Designing a nanobody against a kinesin light chain

The target is kinesin light chain from an unclassified Pseudogymnoascus, possibly a single domain of it: MANLAATWSQQGRYNKAEQLELQVLDLQKSVLGEKHPDTILAMANLAATYFVQQRYNEAEKLGVDVLSLYQEVLGDKHPDTISAREILMATYKKLGRYDEAKKLESQS

The starting nanobody, numbered sequentially along its chain, is: EVQLVESGGGVVQPGGSLRLSCVASRIDVDDFWMAWYRQTPGNQRDWLATILGPETTIYADSVKGRFTVSRDNAKNTVYLQMNSLRPEDTALYYCRDDRNGYWGQGTLVTVSS

Here is the predicted structure of the unmutated complex.
């Protein structure tokens, strides 16, 4: 019973994080634009939240866009681009798409 | 203002172990994604590991099996346990709040015989 209650508390924190991240993303798009590094970071944080929630299809969909934008705006060597690639690789592995994870690794 | 403070760096011999700490203020470590990076002179910062959740951590291949990331939510602290250290692990080590983009100032680890 205690483990189940702790699990629900953890899920509540991730739902709270998603709600905050959606609000931050909406504001940053309006103020900074879709290609601003802070806007892309908000998208990356949302993708990571989906990953932790085991919503891997949603994490993958957003993670592809995040990586493409970071590569364009910040370049392949930036820490945010590296982090986005690693999370997307982990997402592909969770989805059983190992060939796609390997392709990302070879592009770094 | 969010602050991340690394500590625990020092000089160790090859094969030794060291535990780094990253204390966060004004944010909860369980509400954001914490990561460790390192930088050697003349090189870019290399990613090492990211905690995404209570049971979700990803590691770079170069440190997998030697380094372990953990956290203590009561102390608002993330740790990097480094085992089987090698001279090429000599670097300035940073924690980063990957969710919000904040960096610590770094702690130096020197591995020398």
């Amino acid at each position: 019973m205690a483990n189940l209650a702790a699990t629900w508390s953890q899920q509540g924190r991730y739902n709270k994080a998603e709600q905050l991240e959606l609000q931050v993303l909406d504001l940053q798009k309006s103020v900074l634009g879709e290609k601003h590094p802070d806007t892309i970071l908000a998208m990356a944080n949302l993708a990571a939240t989906y990953f932790v929630q085991q919503r891997y299809n949603e994490a993958e969909k957003l993670g592809v866009d995040v990586l493409s934008l970071y590569q364009e705006v910040l370049g392949d060597k930036h820490p945010d681009t590296i982090s986005a690639r690693e999370i997307l690789m982990a997402t592909y592995k969770k989805l059983g798409r190992y060939d796609e994870a390997k392709k990302l690794e070879s592009q770094s | 203002e969010v602050q991340l403070v690394e500590s625990g760096g020092g000089v160790v011999q090859p094969g030794g172990s060291l535990r780094l700490s990253c204390v966060a203020s004004r944010i909860d470590v369980d509400d954001f994604w914490m990561a460790w990076y390192r930088q050697t002179p003349g090189n870019q910062r290399d990613w090492l590991a990211t905690i995404l959740g209570p049971e979700t951590t990803i590691y770079a291949d170069s440190v997998k099996g030697r380094f372990t990331v953990s956290r203590d939510n009561a102390k608002n602290t993330v740790y990097l346990q480094m085992n089987s250290l090698r001279p090429e692990d000599t670097a300035l080590y940073y924690c980063r709040d990957d969710r919000n983009g904040y960096w610590g100032q770094g702690t130096l680890v020197t591995v020398s015989s």

All structures and outcomes here are computed predictions, and none has been confirmed by experiment.

What happens if the nanobody takes I to K at position 58 in CDR2 and G to Y at position 101 in CDR3? The modelled interface deteriorates sharply. In the starting design, our first incumbent, I58 rests against target E86 and I87, while G101 has no lasting contact. The candidate cannot be placed reliably, so either edit could be responsible.

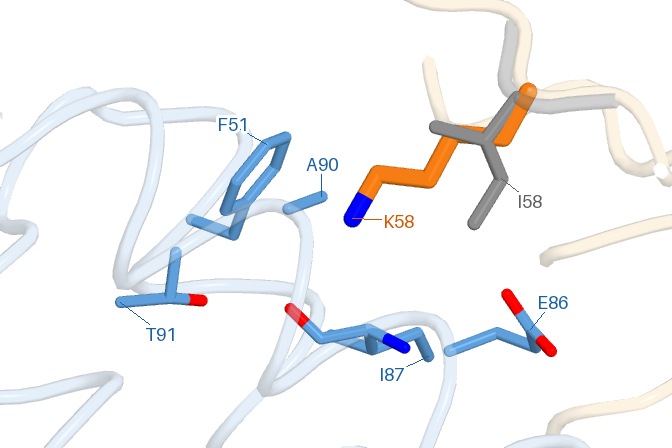
I to K at position 58, overlaid on the earlier pose, with the old side chain gray, the new one orange and target residues including E86 and I87 blue. Only one of the repeated predictions is pictured each time, with dashes for its possible hydrogen bonds; the text counts only contacts that most of the models share.

How about three phenylalanines: W to F at position 33 in CDR1, I to F at 58 and R to F at 99 in CDR3? This candidate greatly underperforms in silico. The incumbent's W33 touches target A48, and its R99 forms a salt bridge with target E21. Phenylalanine cannot replace that charge pairing, a plausible cost, though the new contacts are uncertain.

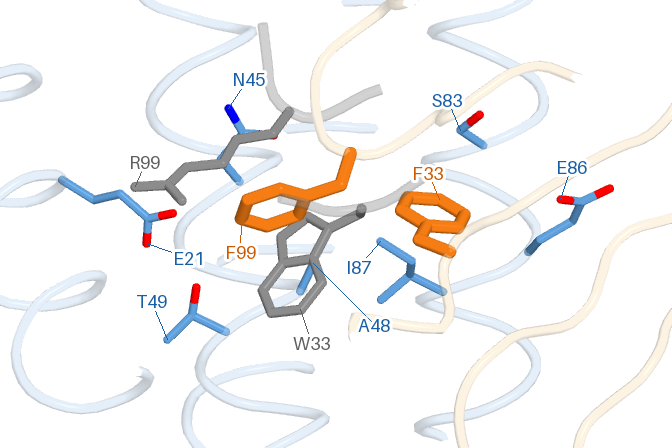
R to F at position 99 and W to F at 33, with target E21, N45 and A48.

Suppose we make F to Y at position 32 in CDR1, with T to I at 57 and I to H at 58 in CDR2? The modelled interface improves, and this becomes the incumbent. Positions 32 and 57 make no steady contact before or after, but H58 hydrogen bonds to target E86 and lies against A90. The nanobody also shifts, bringing its W33 to target S83 and I87, and its T50 to target E86. A polar partner for that glutamate may explain the gain, although histidine is not tested alone.

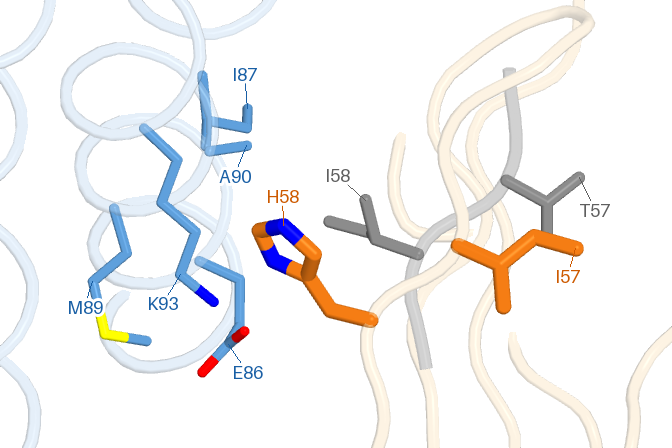
I to H at position 58 and T to I at 57, with target E86, A90 and K93.

What does CDR3 make of R to L at both positions 96 and 99? The pair is predicted to be very harmful. The incumbent's R96 leans on target P79 and forms a salt bridge with D80, while its R99 pairs with target E21. Leucine offers these acids no charge, which may be why no dependable binding mode emerges.

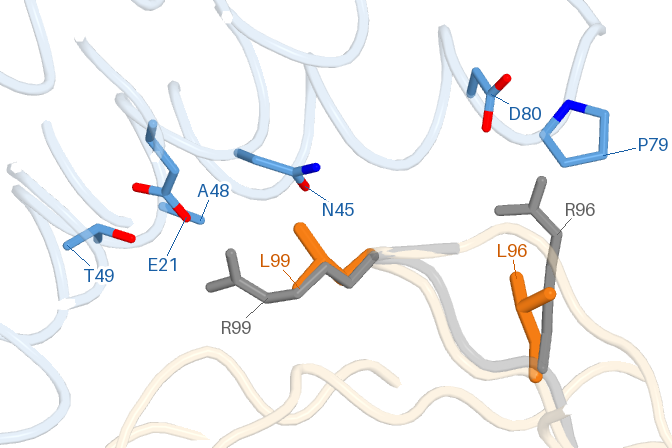
R to L at positions 96 and 99, overlaid on the earlier pose beside target E21, P79 and D80.

And R to M at position 96 with R to N at 99? The candidate underperforms badly in silico, with its placement unresolved. Methionine is long and flexible, and asparagine can hydrogen bond, yet neither can form the salt bridges to target D80 and E21. Positive charge seems to matter in at least one position.

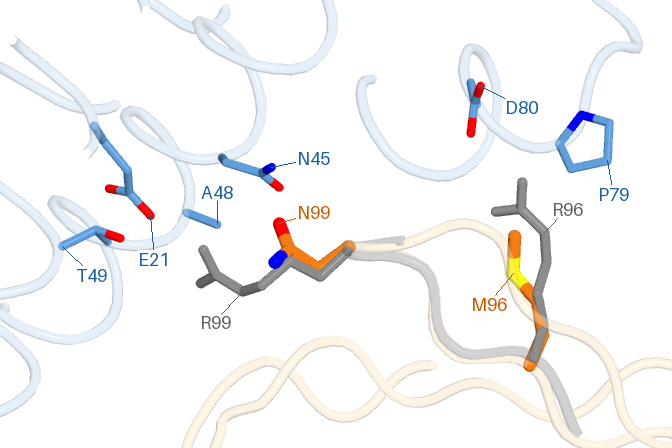
R to M at position 96 and R to N at 99, overlaid on the earlier pose beside target E21 and D80.

What follows from L to G at position 52 in CDR2, with D to E at 98 and R to I at 99 in CDR3? The modelled interface deteriorates severely. The incumbent's L52 sits against target F51 and I87, and its D98 hydrogen bonds to target S83. The edits remove a hydrophobic side chain, lengthen an acid and take away target E21's partner. With no trustworthy structure, we cannot separate these effects.

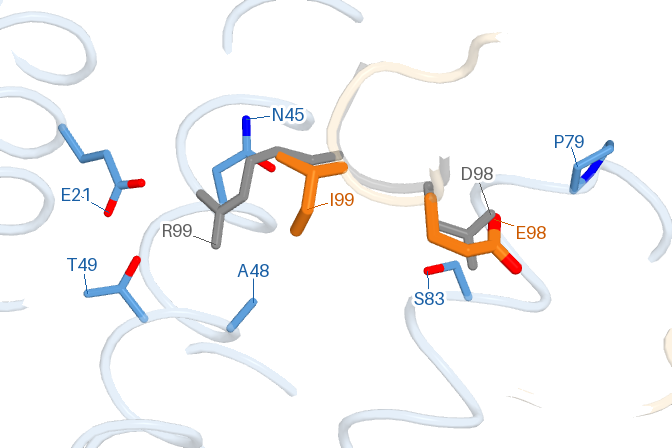
R to I at position 99 and D to E at 98, overlaid on the earlier pose beside target E21 and S83.

Turning to CDR1, what about D to Q at position 30 and D to L at 31? They are predicted to be harmless but no help, so the incumbent stays. Binder D30 only grazes target Q10, R13 and Y14, whereas Q30 rests on the first and hydrogen bonds with the other two. Position 31 trades a salt bridge with target R13 for packing against R13 and Y14. Gains and losses may cancel.

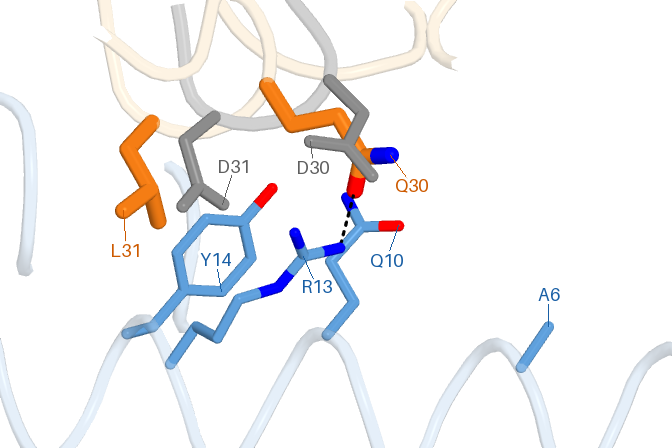
D to Q at position 30 and D to L at 31, with target Q10, R13 and Y14.

How does the design respond to L to A at position 52 and G to P at 53 in CDR2, plus R to Y at 96? It underperforms by a wide margin in silico and finds no convincing fit. Alanine probably covers less of target F51 and I87, proline restricts the backbone near target V52, and tyrosine has no charge for target D80. Any of these could contribute.

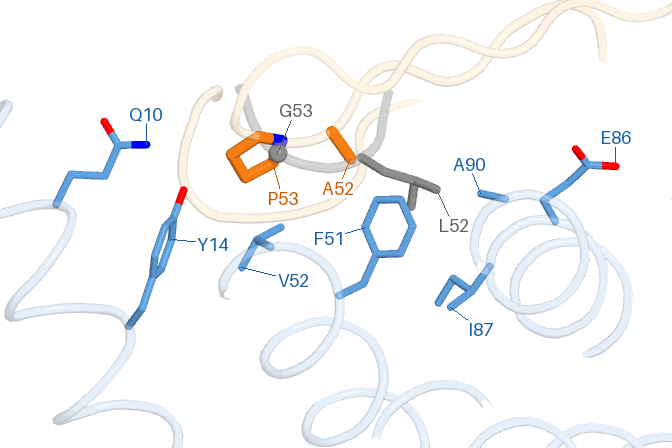
L to A at position 52 and G to P at 53, overlaid on the earlier pose beside target F51, V52 and I87.

What if D to L at position 31 comes with V to I at 29, also in CDR1? This candidate outperforms the incumbent in silico and replaces it. L31 again exchanges the salt bridge for packing against target R13 and Y14. Position 29 has no steady contact either way, and binder W33 loses its hydrogen bond to target S83. Leucine may suit the tyrosine ring and arginine stem, but the contacts do not explain why this pairing helps when the earlier one does not.

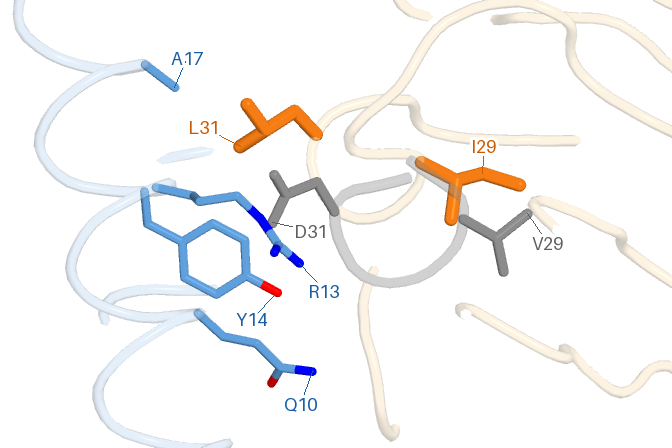
D to L at position 31 and V to I at 29, with target R13, Y14 and A17.

Now what do you expect from T to R at position 50 and H to K at 58, both in CDR2? They are predicted to be strongly harmful. The incumbent's T50 touches target E86, and its H58 hydrogen bonds to that acid while resting on target M89 and A90. Despite the complementary charge, the candidate has no reliable placement, perhaps because these long side chains fit poorly.

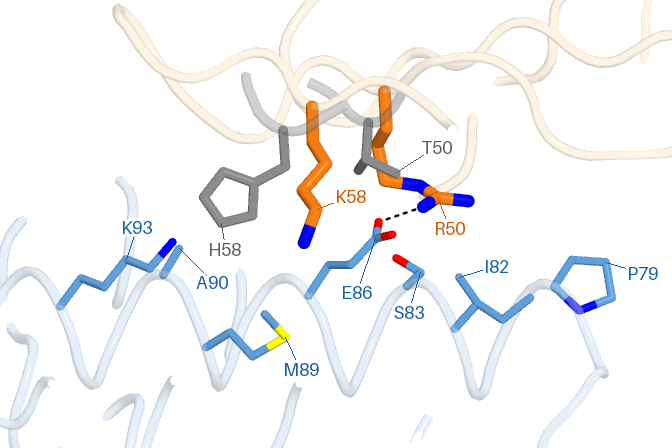
H to K at position 58 and T to R at 50, with target E86, M89 and A90.

Back in CDR1, what comes of D to Q at position 28 and L to Y at 31? The modelled interface is about as good as before, and the incumbent remains. Binder D28's salt bridge with target R13 gives way to a glancing contact, while Y31 lies against target R13 and Y14 as leucine does. This region appears fairly tolerant.

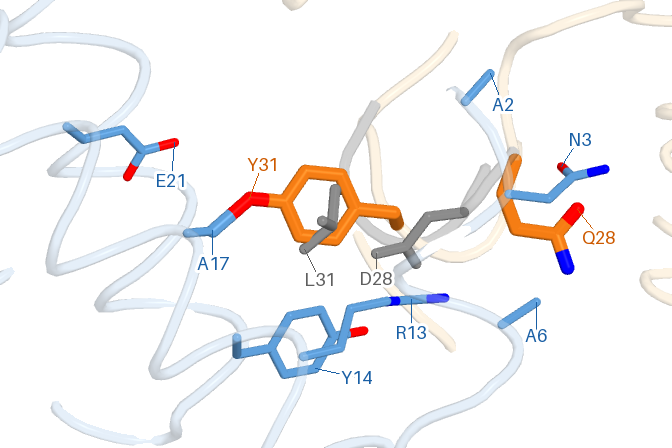
L to Y at position 31 and D to Q at 28, with target R13 and Y14.

Where do D to L at position 30, L to Q at 31 and R to H at 96 lead? The modelled interface deteriorates greatly, leaving the new contacts unknown. Leucine cannot reproduce binder D30's hydrogen bond to target Q10 or salt bridge with R13, and glutamine makes position 31 more polar. Histidine, shorter than arginine and mostly neutral, is probably a poorer partner for target D80.

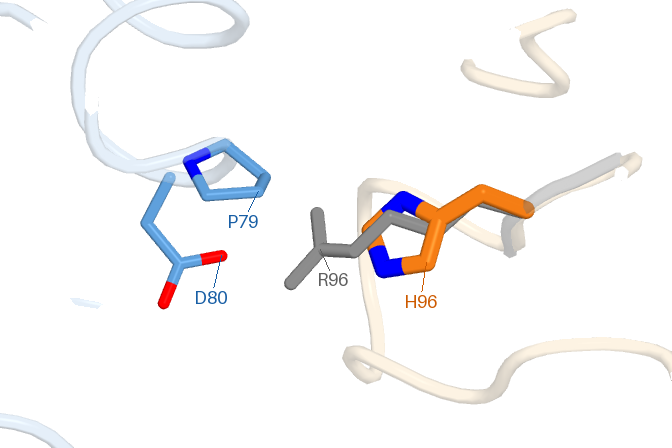
R to H at position 96, overlaid on the earlier pose beside target P79 and D80.

What about D to G at position 28 together with L to R at 52? In silico, the candidate underperforms heavily and has no settled orientation. Glycine gives up the salt bridge to target R13, though an earlier candidate tolerates that loss. Suspicion therefore leans toward the bulky charge replacing L52, which nestles against target E86 and I87, but glycine could also loosen CDR1.

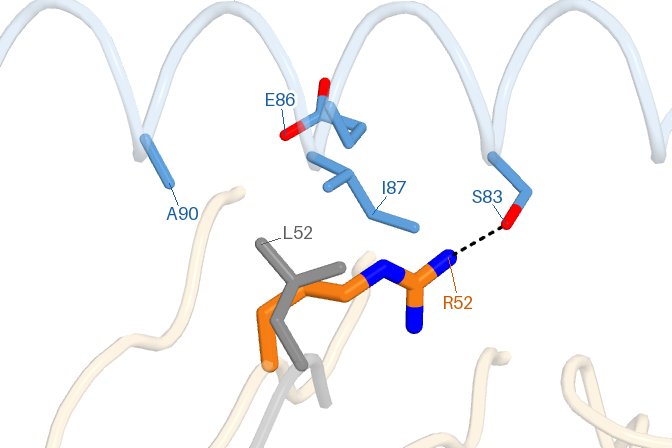
L to R at position 52, with target S83, E86, I87 and A90.

How do W to F at position 33 in CDR1 and P to Y at 54 in CDR2 fare? Together they are predicted to be helpful, and both join the incumbent. F33 keeps the contact with target A48 and reaches V52 and I87. Y54 settles against target Q10 and V52, which proline only brushes. Binder D30 loses its salt bridge with target R13 but hydrogen bonds to Y14, binder Y32 meets target Q10, and binder R99 hydrogen bonds to the backbone of target N45. The rings may fit the helical surface more closely, though neither can be credited alone.

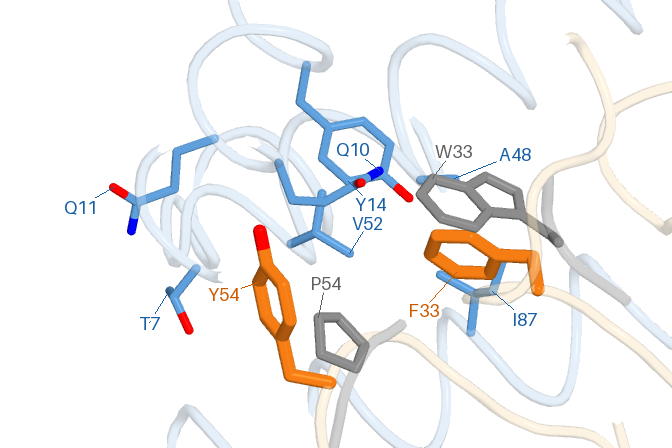
W to F at position 33 and P to Y at 54, with target Q10, A48, V52 and I87.

What is the effect of I to L at position 27 and D to Q at 28 in CDR1, with G to Q at 53? The modelled interface deteriorates. Position 27 loses a backbone hydrogen bond to target R13, and position 28 stays marginal. Q53 gains contact with target F51, and binder T50 and H58 press against target E86. However, binder Y54 leaves target Q10 and V52, and H58 leaves target A90, so the losses seem to outweigh the gains.

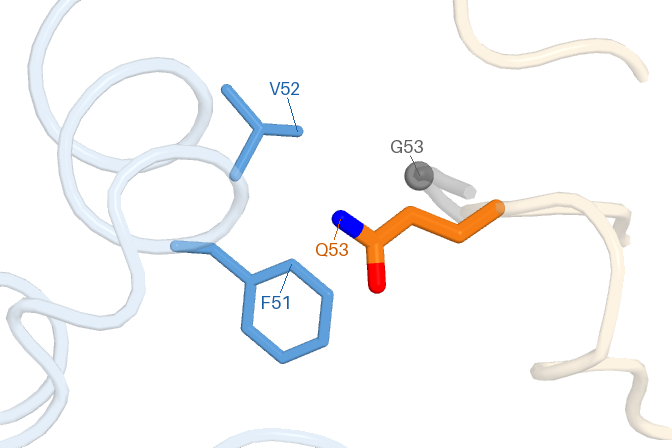
G to Q at position 53, with target F51 and V52.

Suppose CDR2 takes G to N at position 53 and H to Y at 58? This is predicted to be very harmful, with no credible arrangement of the complex. The incumbent's H58 now hydrogen bonds to target E86 and K93 while touching M89 and A90. Tyrosine may be too large for that site, or asparagine may disturb the loop near target F51 and V52.

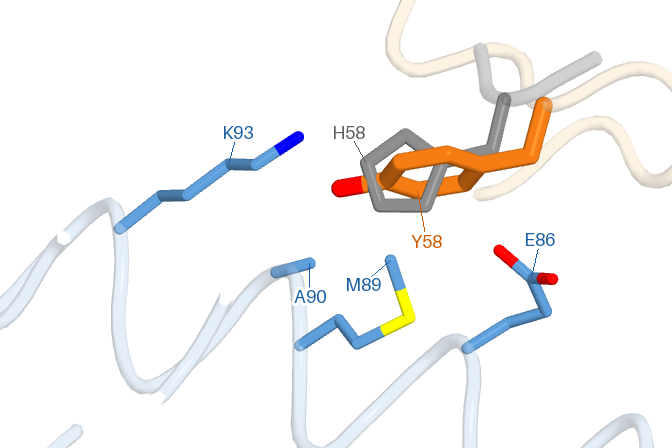
H to Y at position 58, with target E86, M89, A90 and K93.

What happens with I to F at position 29, L to D at 52 and R to Y at 99? The candidate greatly underperforms in silico. F29 loses a backbone hydrogen bond to target R13. D52 gives up leucine's contacts with target E86 and I87, perhaps repelled by the glutamate, and only skims F51 and A90. Y99 touches target Y14 and A48 and keeps a hydrogen bond to T49, but loses E21 and N45. The nanobody shifts, moving its F33 off target A48 and V52 and onto F51.

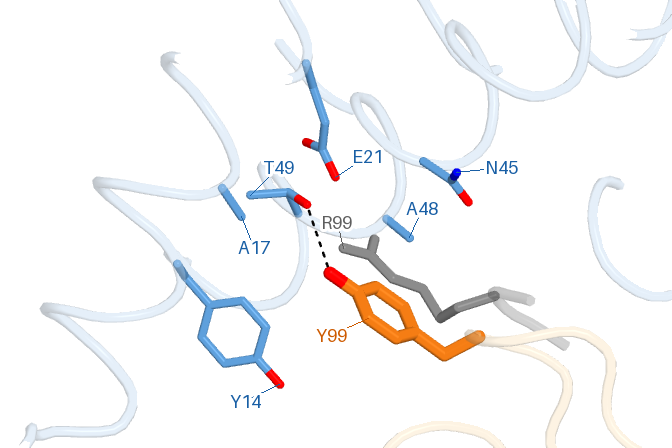
R to Y at position 99, with target Y14, E21, N45 and T49.

The best design carries I29, L31, Y32, F33, Y54, I57 and H58, and far outperforms the start in silico: EVQLVESGGGVVQPGGSLRLSCVASRIDIDLYFMAWYRQTPGNQRDWLATILGYETIHYADSVKGRFTVSRDNAKNTVYLQMNSLRPEDTALYYCRDDRNGYWGQGTLVTVSS

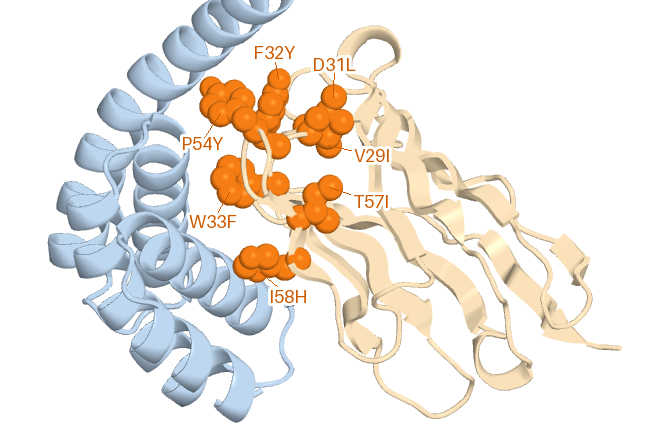
The final complex, with the target pale blue, the nanobody pale orange and side chains that differ from the start as orange spheres.

So what does this target want? The predictions favor arginines at binder positions 96 and 99, paired with target D80 and E21, a leucine at 52 against target E86 and I87, and a histidine at 58 that hydrogen bonds to target E86 and K93. They also favor aromatic rings on the helices, with F33 over target A48, V52 and I87 and Y54 over target Q10 and V52. Leucine or tyrosine suits position 31, beside target R13 and Y14. The unedited framework adds Y37 and W103 against target P79, and W47 against target I82 and E86.

The predictions argue against removing either arginine, making position 52 small or charged, replacing G53, or putting lysine or a larger ring at 58. Because every candidate combines edits, these cautions are inferences from recurring patterns.